# Side-chain replacements in a helical minibinder against a Rhodococcus DUF7426 protein

The target, a DUF7426 domain-containing protein from Rhodococcus: MATELDDLSLHLDPSLYLPIRGTVYEITAPTITEADRIRELIWAKPLGAEELHDEIVTMLGASHAKMAADGVLSPERDHAGMTALVHFGASAILGRAYWEFEHLASRIDIAALIAGLEKS

The starting binder, 65 residues long: SDELEEEIDKLEFLLMKHYRGYLKRAKKYLEENYDGEDSEKMYKKVYKYFRRKARKFAKNFFKSQ

The site is a long, largely hydrophobic surface. The binder's first helix runs from the target's I42 and W43, past Y98 and F101, to I110 and I114. Its second helix returns along the target's L117, L113 and F101 to I93. All structures here are computed, and each binding outcome is judged from a modelled interface, with nothing measured.

## H18→W, R20→N and F50→I

The first mutant combines H18→W, R20→N and F50→I, and is predicted to weaken binding. In the first helix, W18 trades the target's F101 for M82, while N20 loses arginine's hydrogen bond to the target's L47 backbone. In the second, I50 gives up the target's I108 and only grazes L113. Any of these losses could be responsible, and the starting design remains the incumbent.

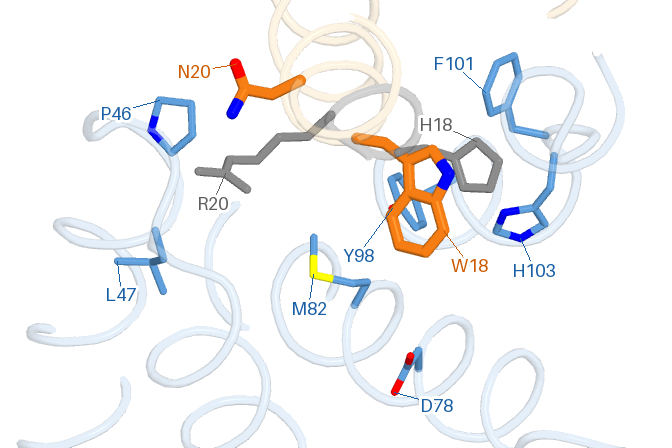
H18→W and R20→N with the target's P46, L47, M82, Y98 and F101, with old side chains gray, new ones orange and target residues blue. Only one of the repeated predictions is pictured each time, with dashes for its possible hydrogen bonds; the text goes by what most predictions agree on, which may be fewer bonds.

## F13→Y and L15→V

With F13→Y and L15→V in the first helix, predicted affinity is lower. Y13 lies against the target's W43 just as phenylalanine does, but the shorter V15 keeps F101 and no longer reaches Y98. Binder residues L14 and K17 also come off the target's I42. Thinner packing is a plausible cause, though the replacements cannot be separated.

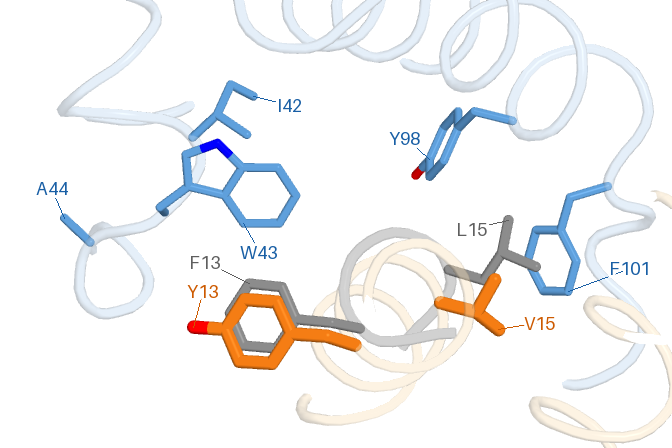
F13→Y and L15→V with the target's W43, Y98 and F101.

## M42→W and K53→W

Placing M42→W and K53→W in the second helix has a negative predicted effect. W42 meets the same target residues as methionine, I114, L117 and E118, and position 53 makes no lasting contact before or after. The added bulk may instead shift the binder, whose Y22 loses its hydrogen bonds to the target's A105 and S106 backbone.

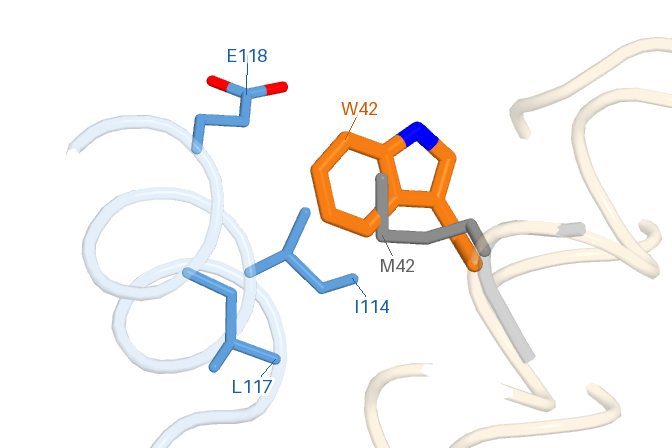
M42→W with the target's I114, L117 and E118.

## F57→H

F57→H, alone in the second helix, is predicted to weaken binding. Histidine still lies against the target's E100 and F101 and adds a hydrogen bond to the A97 backbone. That bond apparently does not repay the cost of putting a more polar ring beside F101.

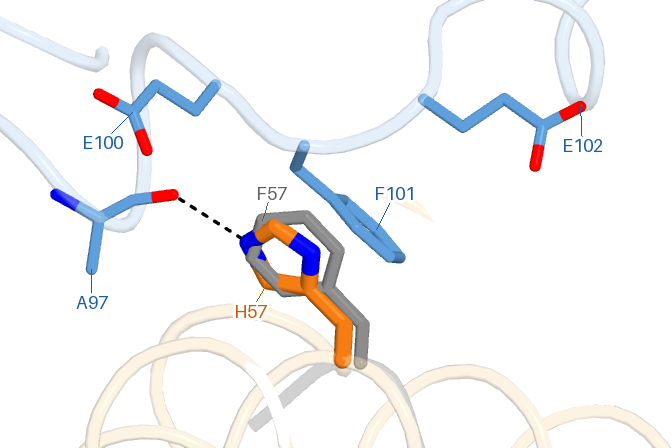
F57→H with the target's A97, E100 and F101.

## K17→Y

K17→Y, in the first helix, is predicted to strengthen binding and becomes the incumbent. Lysine hydrogen-bonds to the target's backbone at I42 and A44 and rests against I42 and M82. Tyrosine keeps the I42 bond and settles among P46, L52 and M82. A broad ring probably suits these nonpolar neighbours better than a flexible, charged chain does.

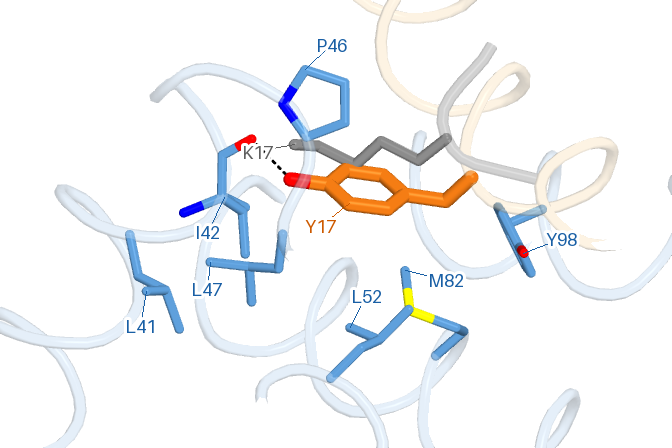
K17→Y with the target's I42, P46, L52 and M82.

## L14→F

Predicted affinity is much lower with L14→F. One turn from Y17, leucine nestles among the target's I42, W43, V86 and L94; phenylalanine exchanges L94 for A90. The binder's Y17 and H18 also lose their hydrogen bonds to the target. Both side chains are hydrophobic, so the likely problem is shape, with the larger ring unseating this stretch of helix.

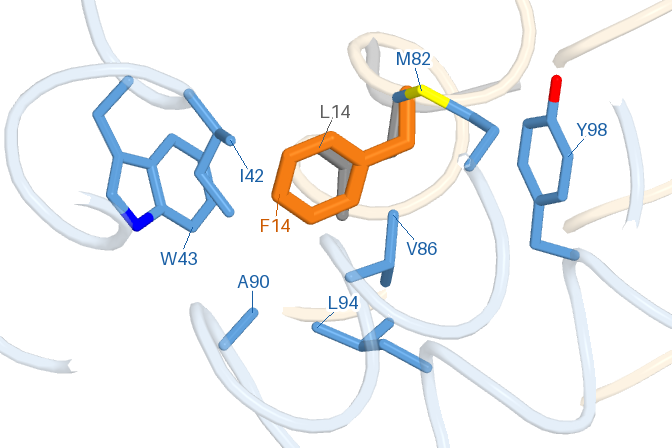
L14→F with the target's I42, W43, V86, A90 and L94.

## H18→F and F61→H

Together, H18→F and F61→H have a strongly negative predicted effect. F18 retains the target's F101 and H103 but loses Y98 and the hydrogen bond to the E102 backbone. Near the end of the second helix, H61 bonds to the target's E100 but leaves I93, and the binder's Q65 releases R96. Both helices are disturbed, so neither replacement can take the blame alone.

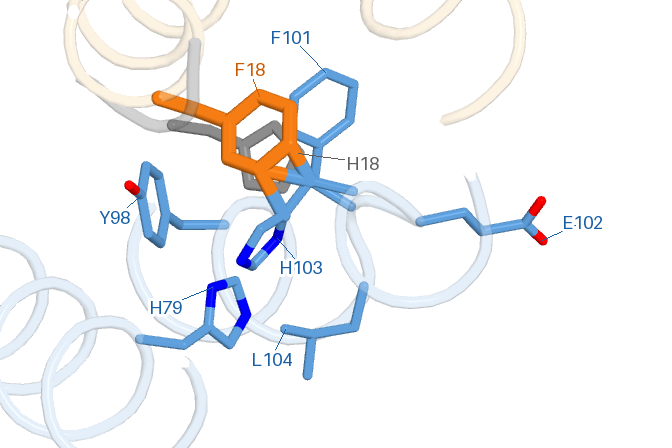
H18→F with the target's Y98, F101, E102 and H103.

## E7→D

E7→D, early in the first helix, is predicted to weaken binding. Glutamate only brushes the target's L94, and aspartate has no persistent partner. The contacts hardly explain the result, although aspartate's poorer helix propensity may contribute.

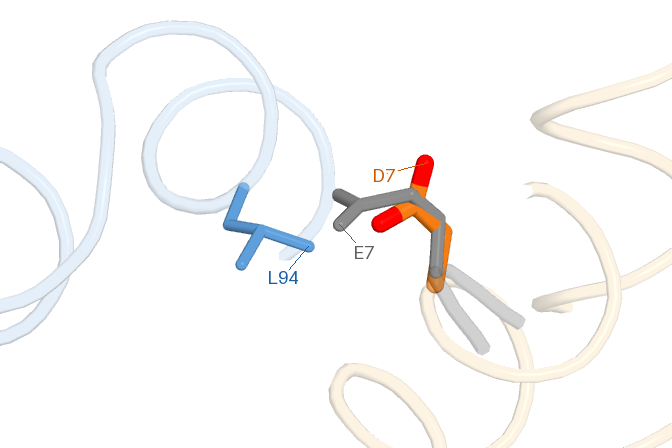
E7→D with the target's L94.

## R25→E, M42→L and K53→R

The mutant with R25→E, M42→L and K53→R has higher predicted affinity, and all three replacements are carried forward. In the first helix, R25 scarcely meets the target's I110, whereas E25 rests on it and forms a salt bridge with R107. In the second, R53 gains a salt bridge to the target's E102, while L42 keeps E118 but gives up I114 and L117. Better charge pairing is the natural reading, though no replacement is isolated.

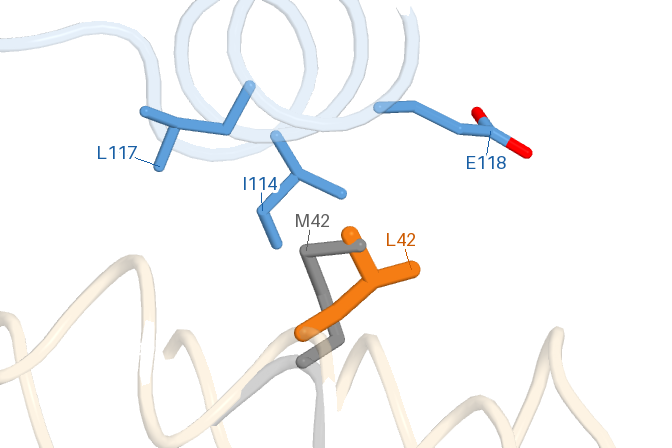
M42→L with the target's I114, L117 and E118.

## Y49→I and Q65→Y

The predicted effect of Y49→I with Q65→Y is negative. In the second helix, position 49 moves from the target's L113 to L117, and the binder's V46 loses I114 and L117. At the C-terminus, Y65 lies against the target's I93 and R96 without glutamine's hydrogen bond to R96. The new packing seems not to cover these losses.

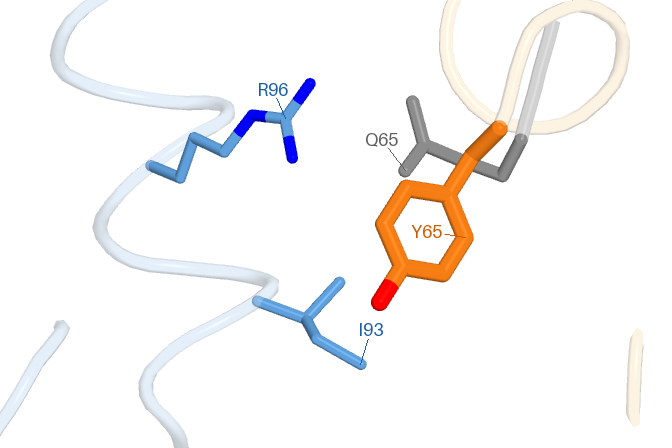
Q65→Y with the target's I93 and R96.

## L11→A and H18→A

L11→A and H18→A, both in the first helix, are predicted to strengthen binding and give the next incumbent. A11 largely withdraws from the target's L94 and A97, while the binder's K10 now reaches L94. A18 keeps the backbone hydrogen bond to Y98 and fits against Y98, F101 and H103. Small, helix-favouring side chains may let the helix seat more comfortably, though their shares are unknown. The gain comes despite losing R53's salt bridge to the target's E102, so that pairing looks dispensable.

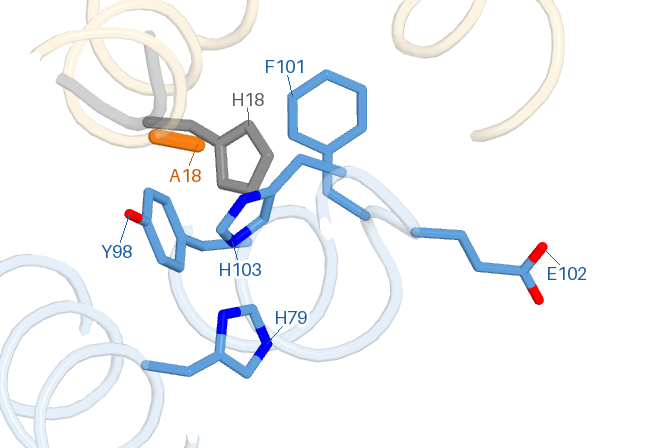
H18→A with the target's Y98, F101 and H103.

## L14→F, A18→P and R20→M

Predicted affinity is lower for L14→F combined with A18→P and R20→M. F14 again swaps the target's L94 for A90, and the binder's Y17 comes away from I42. P18 keeps alanine's neighbours but loses the backbone bond to the target's Y98, and proline tends to kink a helix. M20 rests on the target's P46, where arginine has only glancing contacts. F14 is a suspect from its earlier showing, but proline may contribute too.

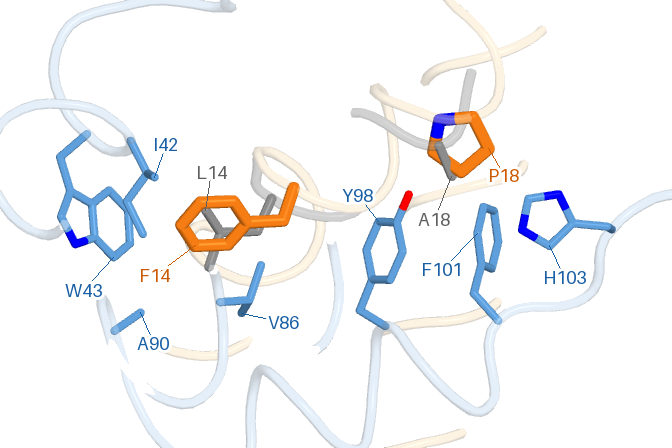
L14→F and A18→P with the target's I42, W43, A90, Y98 and F101.

## E25→Q and A54→Y

E25→Q with A54→Y is predicted to weaken binding considerably. Neutral Q25 stays on the target's I110 but cannot form the R107 salt bridge. In the second helix, Y54 presses on the target's F101, which alanine only skims, and the binder's Y17 loses its hold on I42. The missing charge fits the earlier reading of E25, although crowding by Y54 could matter as much.

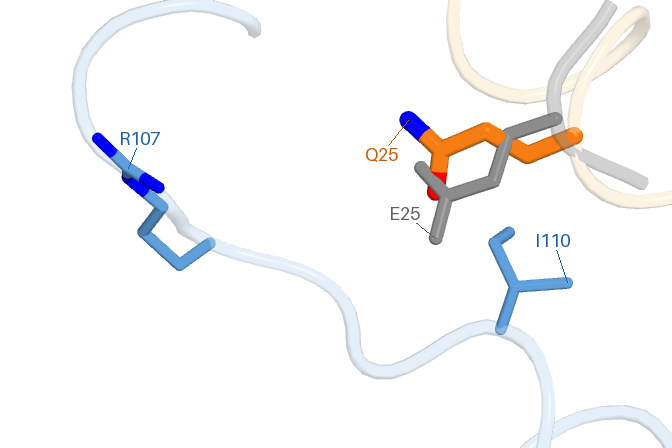
E25→Q with the target's R107 and I110.

## A26→F and K45→Y

For A26→F in the first helix and K45→Y in the second, the predicted effect is strongly negative. The rings keep their predecessors' target partners, I110 and L117 respectively. Around them, however, the binder's E25 leaves I110, Y29 leaves A111 and L30 leaves I114. This pattern suggests that added bulk, perhaps at position 26, props the first helix away from the target.

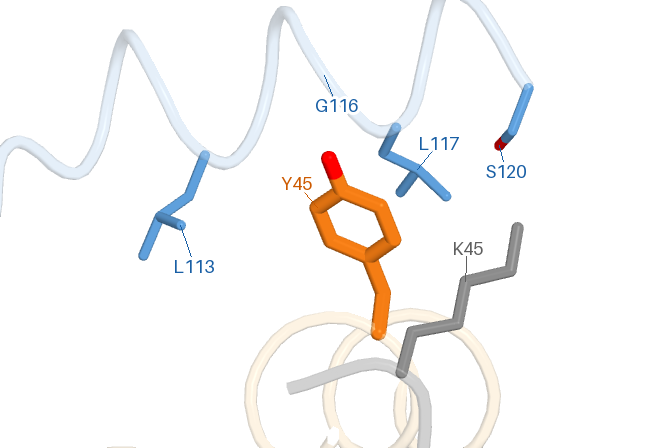
K45→Y with the target's L113, G116, L117 and S120.

## Y17→F

Y17→F leaves predicted affinity about the same, and the incumbent keeps its tyrosine. Without the hydroxyl, the hydrogen bonds to the target's I42 and K45 backbone disappear. The ring also leaves the target's P46 and L47 but holds I42, L52 and M82. The benefit at this position therefore appears to come mainly from aromatic packing.

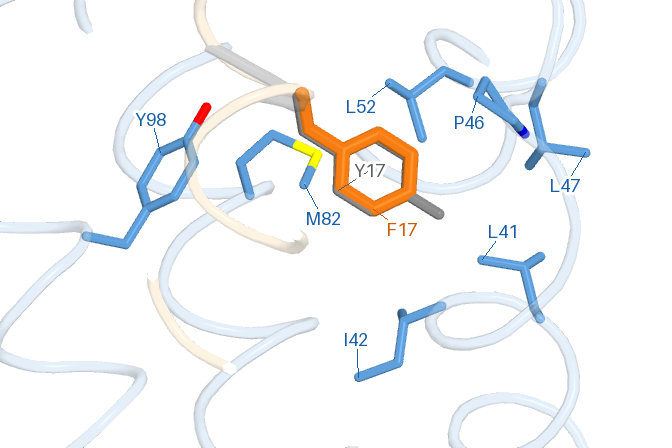
Y17→F with the target's I42, P46, L47, L52 and M82.

## A18→D, Y47→L and F50→I

With A18→D, Y47→L and F50→I, predicted affinity is far lower. D18 gains a hydrogen bond to the target's H103, but loses the backbone bond to Y98 and sets a charge against aromatic rings. Binder position 47 has no stable target contact either way. I50 loses all of phenylalanine's packing on the target's I108, I110 and L113. Either the charge or the missing ring could account for the drop.

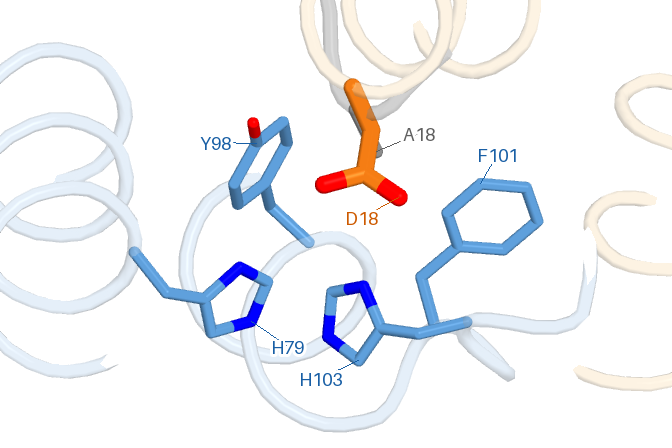
A18→D with the target's H79, Y98, F101 and H103.

## What the target wants

The best design carries L11→A, K17→Y, H18→A, R25→E, M42→L and K53→R. Its interface is modelled with confidence, and its predicted affinity is much higher than that of the starting binder.

Its sequence: SDELEEEIDKAEFLLMYAYRGYLKEAKKYLEENYDGEDSEKLYKKVYKYFRRRARKFAKNFFKSQ

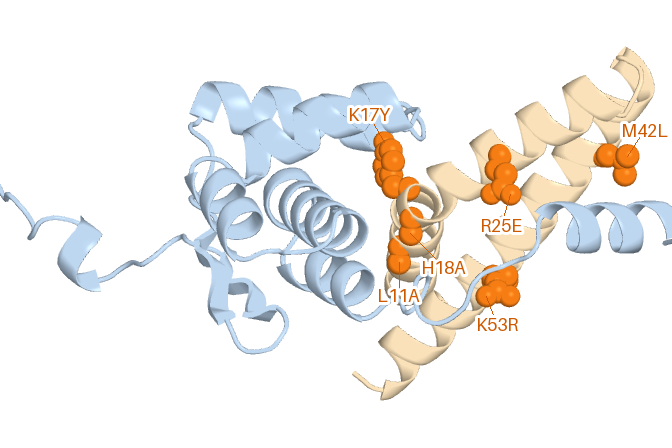
The final complex, with the target pale blue, the binder pale orange and side chains that differ from the start as orange spheres.

Along the binder's first helix, the predictions favor leucine over phenylalanine at 14, among the target's I42, W43, V86 and L94, and an aromatic ring at 17, against L52 and M82, with the hydroxyl optional. Along the second, they favor phenylalanine over histidine at 57, beside the target's F101. These preferences rest on single replacements, as does the less well explained one for glutamate over aspartate at 7.

The combined mutants more tentatively favor alanine at 11, 18, 26 and 54, leucine at 15, glutamate at 25 opposite the target's R107, and aromatic rings at 49, 50 and 61 to cover the target's L113, I108 and I93. The binder's Y22, Y29, L30 and Y34, never replaced, line the target's stretch from R107 to E118. The predictions discourage extra bulk where the helices already sit close to the target, a large ring, proline or aspartate at 18, and giving up hydrophobic character for an added hydrogen bond.